Scientist: A phenylalanine on a loop of the target, a carbonic anhydrase from Chlamydiota, meets several side chains of this minibinder.

Target sequence: MLSLFNKPLHADHSADRRNSLLQGQAPFATIVSCSDSRVPPEIIFDQGTGNLFIVRVAGNVAGPIELDSIDYSAKVLGSSLILVMGHESCGAVKAVVEKSTQGIENVAALIQPAVKKTTNLEMAIKANVKYVVAQLKKTPILKQLIAEKKLGCVGAYYKIETGSVEILK

Starting binder: MSRRERRRRLRRAYHEALRDRRGNPAGQALVLYARAYARRTGRPLEEITEEELDRIADALLDALDEEDFDEFVQ

A model of the two together, with the target as the first chain:
């Protein structure tokens, strides 16, 4: 009996949770991750409804539209953390490394500066995450929030094989 | 500041973040990583040992510059 009432946080996806959010959302973190169907942020981080603001596009890149969403979460909603997460076997990064990017030219253009000449896929994926983190930290709104101690921005690498999330420097 | 002292401050930030989800970014980061670890290992968060949490905290500290750490734990 006592252990059930004293158990710490659960990932809450209940109807009651949904109804509690009708008046608005208050996510504590923004996850910038790939659209890859194998990489579901709420499941990976064991988070309930309303806790994360998700920005997902192929290759976990941040163009102008993605940046608007990230700015909205950090400035308007007041989330205090941005986590950019790349993942094992990312198809978009692989396409850039293999120079086979027909059909995804805008995504590829955002990845290319990060990967330069590397042919190792894992290194390229991690380099892309670090590049996106660095670029986000330079943008006007996020830079100001970081300087004000209201926001942090970090990178991570998700391994599909093991389910592990590696923290990137 | 020493690695040991930075770990202590990060652990404090972690516990504060568990109580207040809008808290310090470093604490929030550690909460996210700890929950991902707990889920991957099939265990509830309360079953993660202090030694396991310390390893995750050390990985986060390894990823942060000292300047970034000071910004996160203020």
């Amino acid at each position: 009996m006592l252990s059930l009432f004293n158990k710490p946080l659960h990932a809450d996806h209940s109807a009651d949770r949904r109804n509690s959010l009708l008046q608005g959302q208050a996510p504590f973190a923004t996850i910038v991750s790939c659209s890859d169907s194998r990489v579901p942020p709420e499941i990976i981080f064991d988070q309930g409804t309303g806790n994360l603001f998700i920005v997902r596009v192929a290759g976990n890149v941040a163009g102008p539209i993605e940046l608007d969403s990230i700015d909205y979460s950090a400035k308007v909603l007041g989330s205090s953390l941005i986590l950019v997460m790349g993942h094992e076997s990312c198809g978009a990064v692989k396409a850039v490394v293999e120079k086979s990017t027909q059909g995804i030219e805008n995504v590829a253009a955002l990845i290319q500066p990060a990967v330069k000449k590397t042919t190792n896929l894992e290194m390229a994926i991690k380099a892309n995450v670090k590049y996106v983190v660095a670029q986000l930290k330079k943008t006007p709104i996020l830079k100001q929030l970081i300087a004000e101690k209201k926001l942090g921005c970090v990178g991570a690498y998700y391994k599909i094989e093991t389910g592990s999330v590696e923290i990137l420097k | 500041m020493s690695r040991r002292e930075r770990r202590r401050r990060l652990r404090r930030a972690y516990h504060e973040a568990l109580r207040d989800r809008r808290g310090n970014p470093a604490g929030q980061a550690l909460v996210l990583y700890a929950r991902a670890y707990a889920r991957r290992t099939g265990r509830p968060l309360e079953e993660i040992t202090e030694e396991e949490l310390d390893r995750i905290a050390d990985a986060l500290l390894d990823a942060l510059d000292e300047e970034d750490f000071d910004e996160f734990v203020q």

How do they fit together?

Colleague: That is the target's F28. The binder's second helix runs past it, covering the target's F45 and strand residues L81, L83, V165 and I167. All structures and binding effects here are computed, not measured.

Scientist: Characterise the outcome of the first round's binder mutations, R35A/P44R.

Colleague: Improved predicted binding, making this the incumbent, the design to build on and beat. Alanine in the second helix gives up R35's salt bridge to the target's D46 and its backbone hydrogen bonds, so these appear dispensable. Loop position 44 makes no steady contact either way. Elsewhere, binder F72 reaches the target's L81, and binder D70 bonds to the target's K149 backbone. Neither mutation can claim the gain alone.

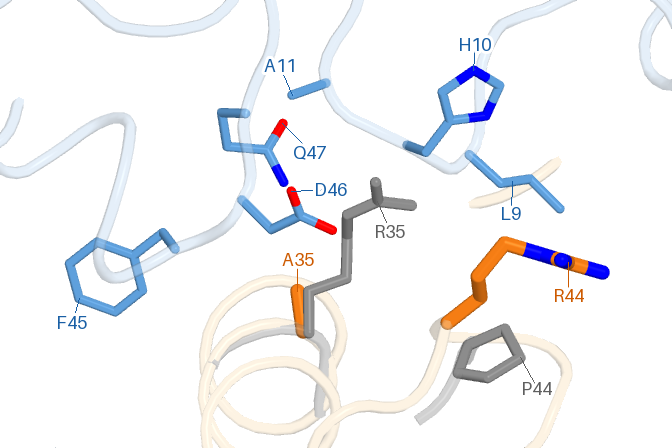
R35A/P44R near the target's L9, F45, D46 and Q47, with old side chains gray, new ones orange and target residues blue. The close-ups each come from a single predicted structure, whose polar contacts are dashed; the text follows the consensus of the predictions, so the two can differ.

Scientist: Is R19K/R21Q/R40H something I'd regret ordering?

Colleague: Not really; predicted binding is about unchanged, and the incumbent stays. Position 19 makes no steady contact. Glutamine at loop position 21 lets go of the target's F28, while histidine at 40 stays against the target's G163 and S164 and hydrogen-bonds to its T162 backbone. These changes may be minor, or may cancel.

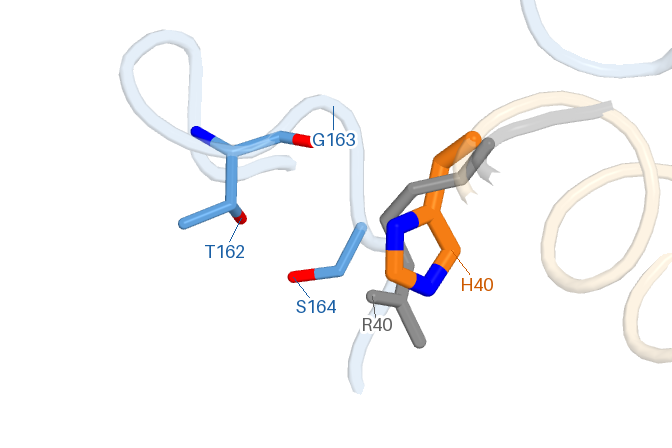
R40H beside the target's T162, G163 and S164.

Scientist: For Q28R/L32A/R39F, which way does binding move?

Colleague: Sharply downward in the prediction, with no reliable placement of the binder. All three sit in the second helix. In the incumbent, Q28 touches the target's F28 and L81, L32 fills the space by its F28, F45 and Q47, and R39 hydrogen-bonds to its I43 backbone. Shrinking the leucine and losing that bond could both hurt, but I can't divide the blame.

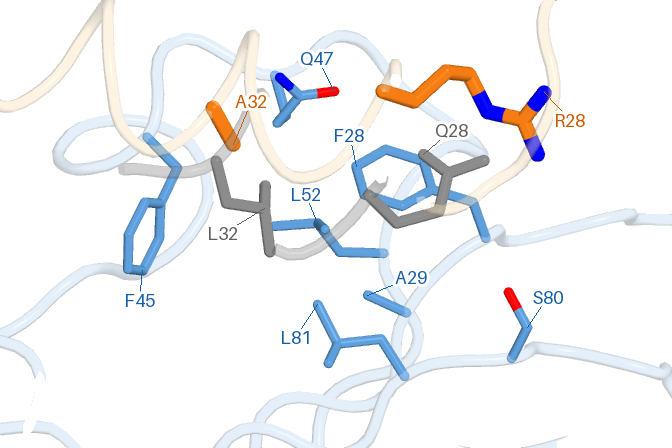
L32A and Q28R among the target's F28, F45, Q47 and L81.

Scientist: Should A35T/R39F bind worse than the incumbent?

Colleague: Yes, far worse, as modelled. Threonine at 35 only grazes the target, as alanine does. Phenylalanine at 39 still lies against the target's I43 and D46, but cannot donate the hydrogen bond to I43's backbone. It also removes a positive charge beside that aspartate. R39F is the likelier cause, though it never appears alone.

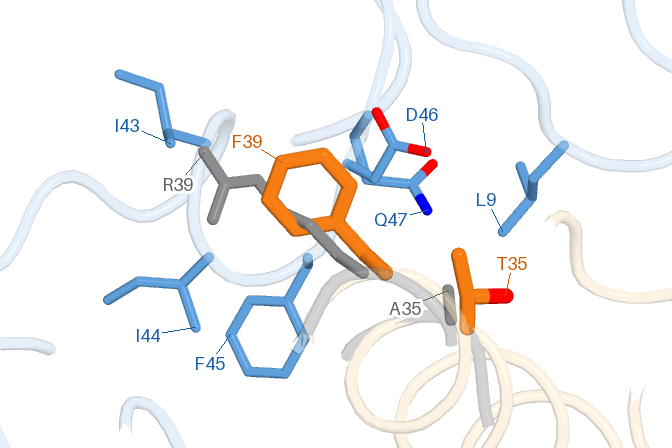
R39F and A35T near the target's I43, F45 and D46.

Scientist: Summarise the binding consequence of D20N/L32N.

Colleague: Greatly reduced predicted binding, and no trustworthy arrangement of the complex. Loop residue D20 has no steady contact to lose. L32N, however, puts a polar amide where leucine covers the target's F28 and F45. Together with the earlier alanine variant, this suggests position 32 needs hydrophobic bulk.

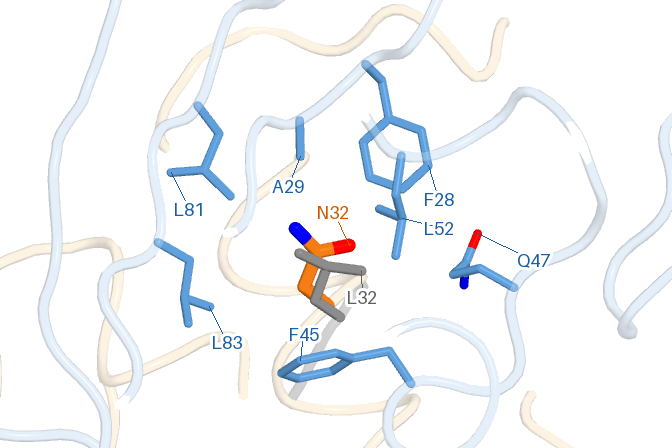
L32N, with the variant laid onto the earlier design's pose, near the target's F28, F45 and Q47.

Scientist: How would you characterise Q28L/D62E?

Colleague: Essentially unchanged predicted binding, so neither is kept. Leucine meets the same target residues as glutamine, F28 and L81, so a greasier side chain brings no evident benefit. In the third helix, either acid at 62 merely brushes the target's K169.

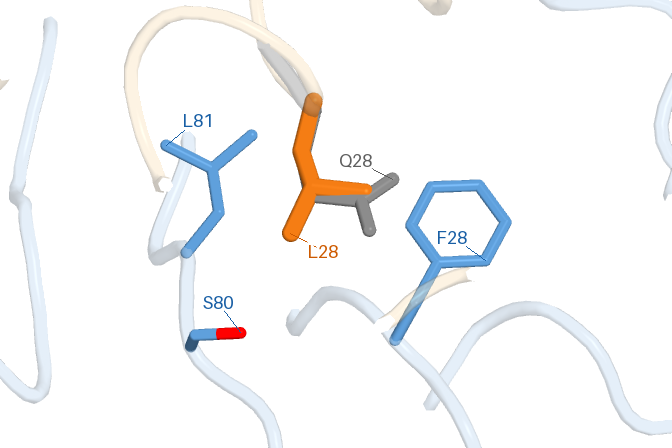
Q28L beside the target's F28, S80 and L81.

Scientist: Would I regret ordering Q28A/Y33F?

Colleague: No, it is expected to bind better and becomes the incumbent. Alanine still reaches the target's F28 and L81. Removing the hydroxyl at 33 costs a hydrogen bond to the target's G155 backbone, but the ring adds V154 and A156 to its target neighbours L83, V165 and I167. A plain aromatic ring plausibly suits this hydrophobic sheet better. The binder's loop also shifts its contacts, with R21 bonding to the target's S80 backbone and R22 meeting its A26 and F28.

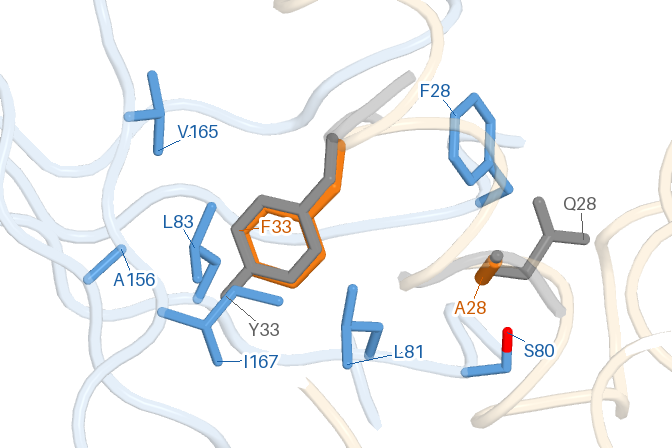
Y33F and Q28A against the target's F28, L81, L83, A156, V165 and I167.

Scientist: Which direction does G23T/A28H take binding?

Colleague: Neither, by prediction; the incumbent stands. Threonine in the loop reaches the target's K150. Histidine keeps the target's F28 and trades L81 for a hydrogen bond to S80, while binder R21 loses its own bond to that serine. Position 28 seems to accept several side chains.

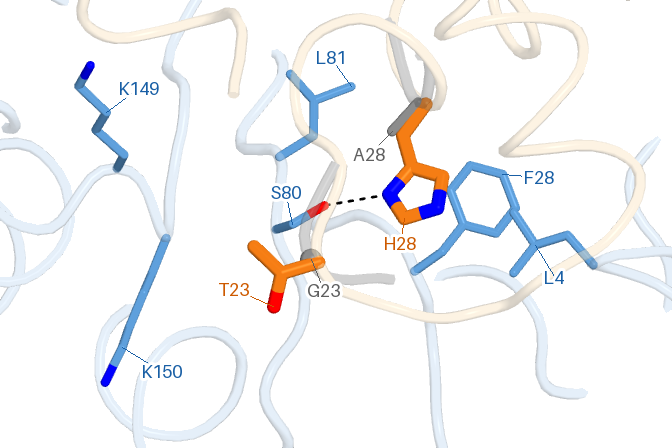
A28H and G23T near the target's F28, S80, L81 and K150.

Scientist: We're choosing what to keep, so should P25L/L45F/F72L bind worse?

Colleague: Yes, the prediction is much worse. Leucine at 25, early in the second helix, keeps the target's L151 and adds S80, and phenylalanine at loop position 45 settles against the target's L9. But in the fourth helix, F72 spans the target's L81, G152 and V154, whereas leucine hardly reaches G152. Binder D68 also loses its salt bridge to the target's K137. I suspect the missing ring, although losing proline's rigidity could contribute.

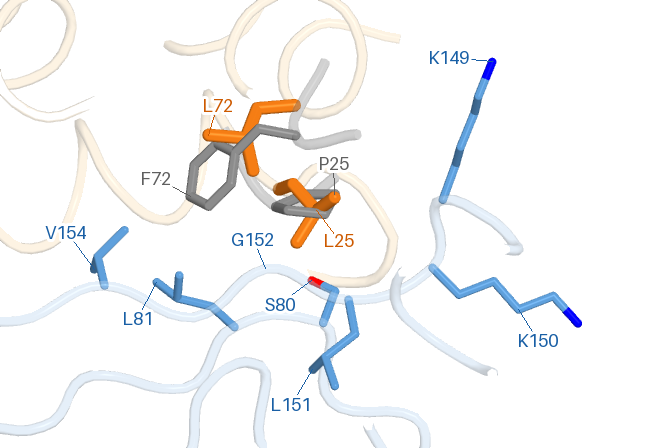
P25L and F72L by the target's S80, L81, L151, G152 and V154.

Scientist: Sum up F33Y/L45F/E71D for me.

Colleague: Reduced predicted binding. With the hydroxyl back, residue 33 loses the target's V154 and A156, mirroring the earlier swap. F45 of the binder finds no steady partner, and the shorter acid at 71 largely withdraws from the target's I146. This supports phenylalanine at 33, without isolating it.

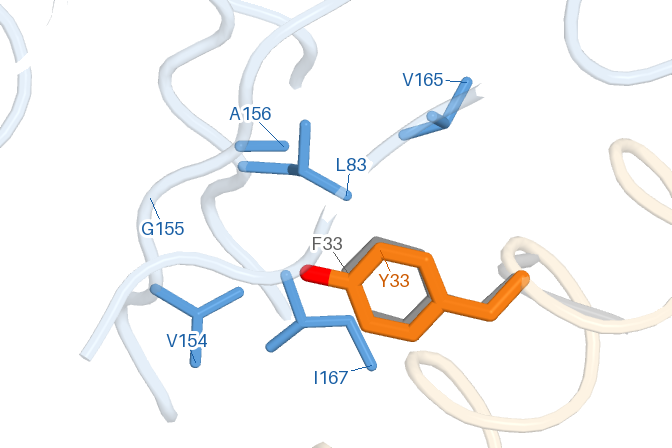
F33Y over the target's L83, V154, A156, V165 and I167.

Scientist: What is the outcome for R21P/R40A/E71N?

Colleague: Improved binding in the model, and a new incumbent. Proline keeps arginine's contacts with the target's F5 and F28 and the backbone bond to S80, perhaps while stiffening the loop. Alanine at 40 retains only the target's G163, and asparagine at 71 still touches its I146. Binder V31 and A59 gain the target's P8 and I167, respectively. Shedding long, charged side chains may allow closer seating, but the credit belongs to the set.

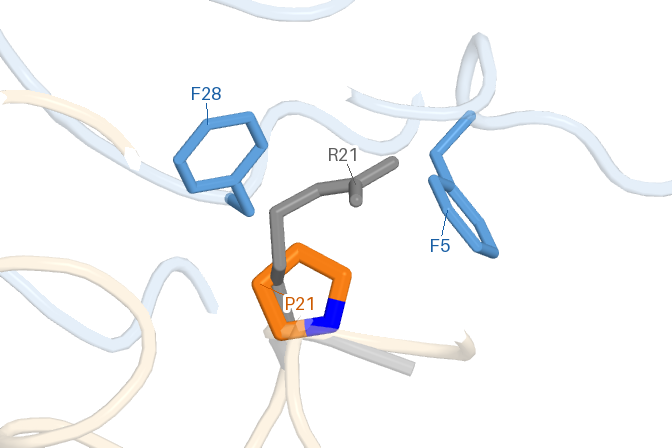
R21P beside the target's F5 and F28.

Scientist: Is D20F/A63D/V73N an order I'd regret?

Colleague: Probably; predicted binding gets worse. Aspartate at 63, in the third helix, engages the target's I167 and K169, including a hydrogen bond to K169's backbone. Neither F20 nor N73 finds a steady partner. Meanwhile, binder P21, A28 and V31 lose the target's F5, L81 and P8, respectively. A local gain may come at the expense of the wider fit.

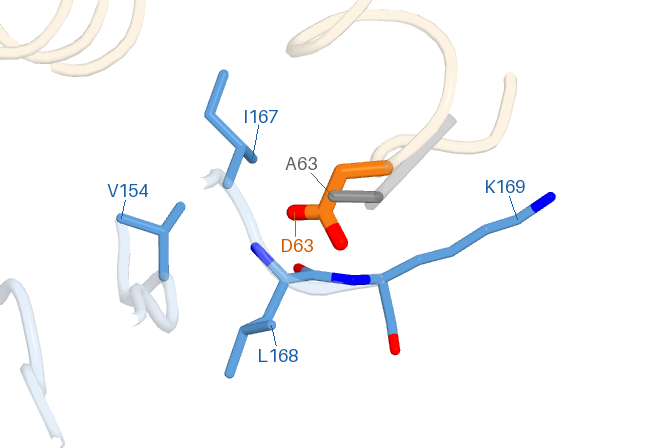
A63D near the target's V154, I167, L168 and K169.

Scientist: And the direction for N24Q/L60F/L64A?

Colleague: Downward: computed binding deteriorates. Loop position 24 skims the target's S80 either way. The larger ring at 60 leans on the target's I167, while alanine at 64 gives up a faint touch on its V154. Binder F33 loses V154 too, and binder A59 loses I167. The altered bulk may disturb how the helices sit on the sheet.

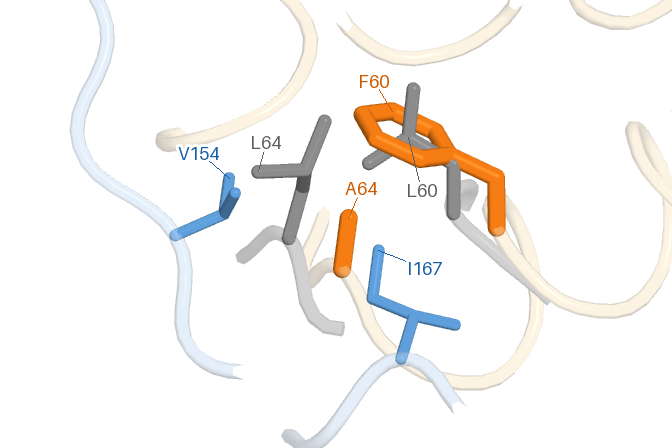
L60F and L64A beside the target's V154 and I167.

Scientist: Should A59S/A63Q/Q74D bind worse than the incumbent?

Colleague: No, it is predicted to be about the same, and isn't kept. Serine preserves the contact with the target's I167. Glutamine at 63 reaches the target's V154, L168 and K169 and bonds to the backbone of G155 and L168. However, terminal D74 loses the hydrogen bond to the target's K149 backbone, and contacts with the target's F5, P8 and G163 lapse. Gains and losses may balance.

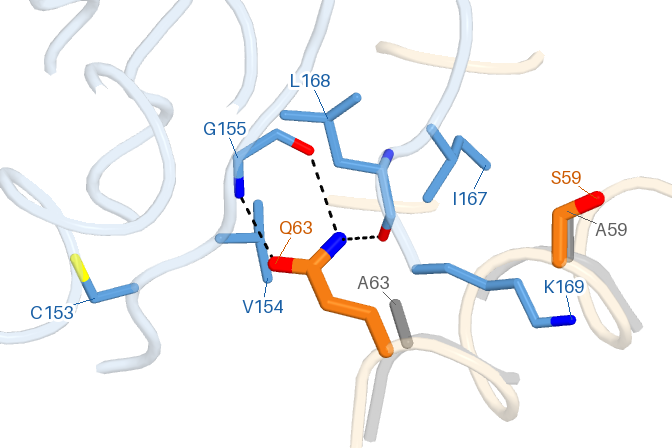
A63Q and A59S near the target's V154, G155, I167, L168 and K169.

Scientist: Summarise D20G/E66D.

Colleague: Predicted binding is practically unaltered, so the incumbent stays. Neither new residue makes steady contact. The loop's hydrogen bond to the target's S80 backbone passes from P21 to G23, and P21 loses the target's F5, suggesting some freedom in how this loop sits.

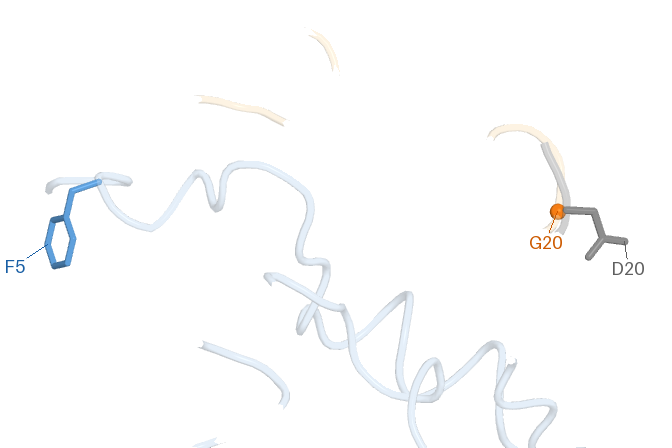
D20G near the target's F5.

Scientist: Which design comes out best overall?

Colleague: The one carrying R21P/Q28A/Y33F/R35A/R40A/P44R/E71N. It is predicted to bind far better than the start, with a confidently modelled interface.

Final binder: MSRRERRRRLRRAYHEALRDPRGNPAGAALVLFAAAYARATGRRLEEITEEELDRIADALLDALDEEDFDNFVQ

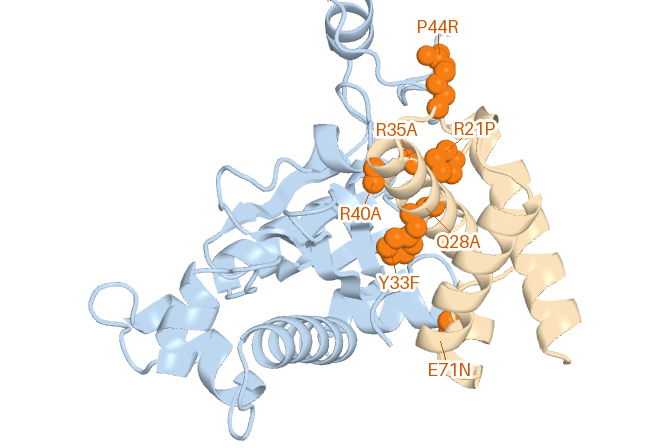
The final complex, with the target pale blue, the binder pale orange and side chains that differ from the start as orange spheres.

Scientist: So what does this target want from a binder?

Colleague: The predictions favor a hydrophobic centre: leucine at binder position 32 against the target's F28 and F45, phenylalanine at 33 over its L83, V154, A156, V165 and I167, and phenylalanine at 72 across its L81, G152 and V154. At the edge, they favor arginine at 39, bonding to the target's I43 backbone. Alanine suffices at binder positions 28, 35 and 40, proline suits 21, and asparagine suits 71.

They argue against small or polar residues at 32, tyrosine at 33, phenylalanine at 39 and a smaller side chain at 72. Added contacts at 60 or 63 bring no predicted gain in variants that lose others elsewhere. Since every round combines mutations, each of these preferences remains an inference.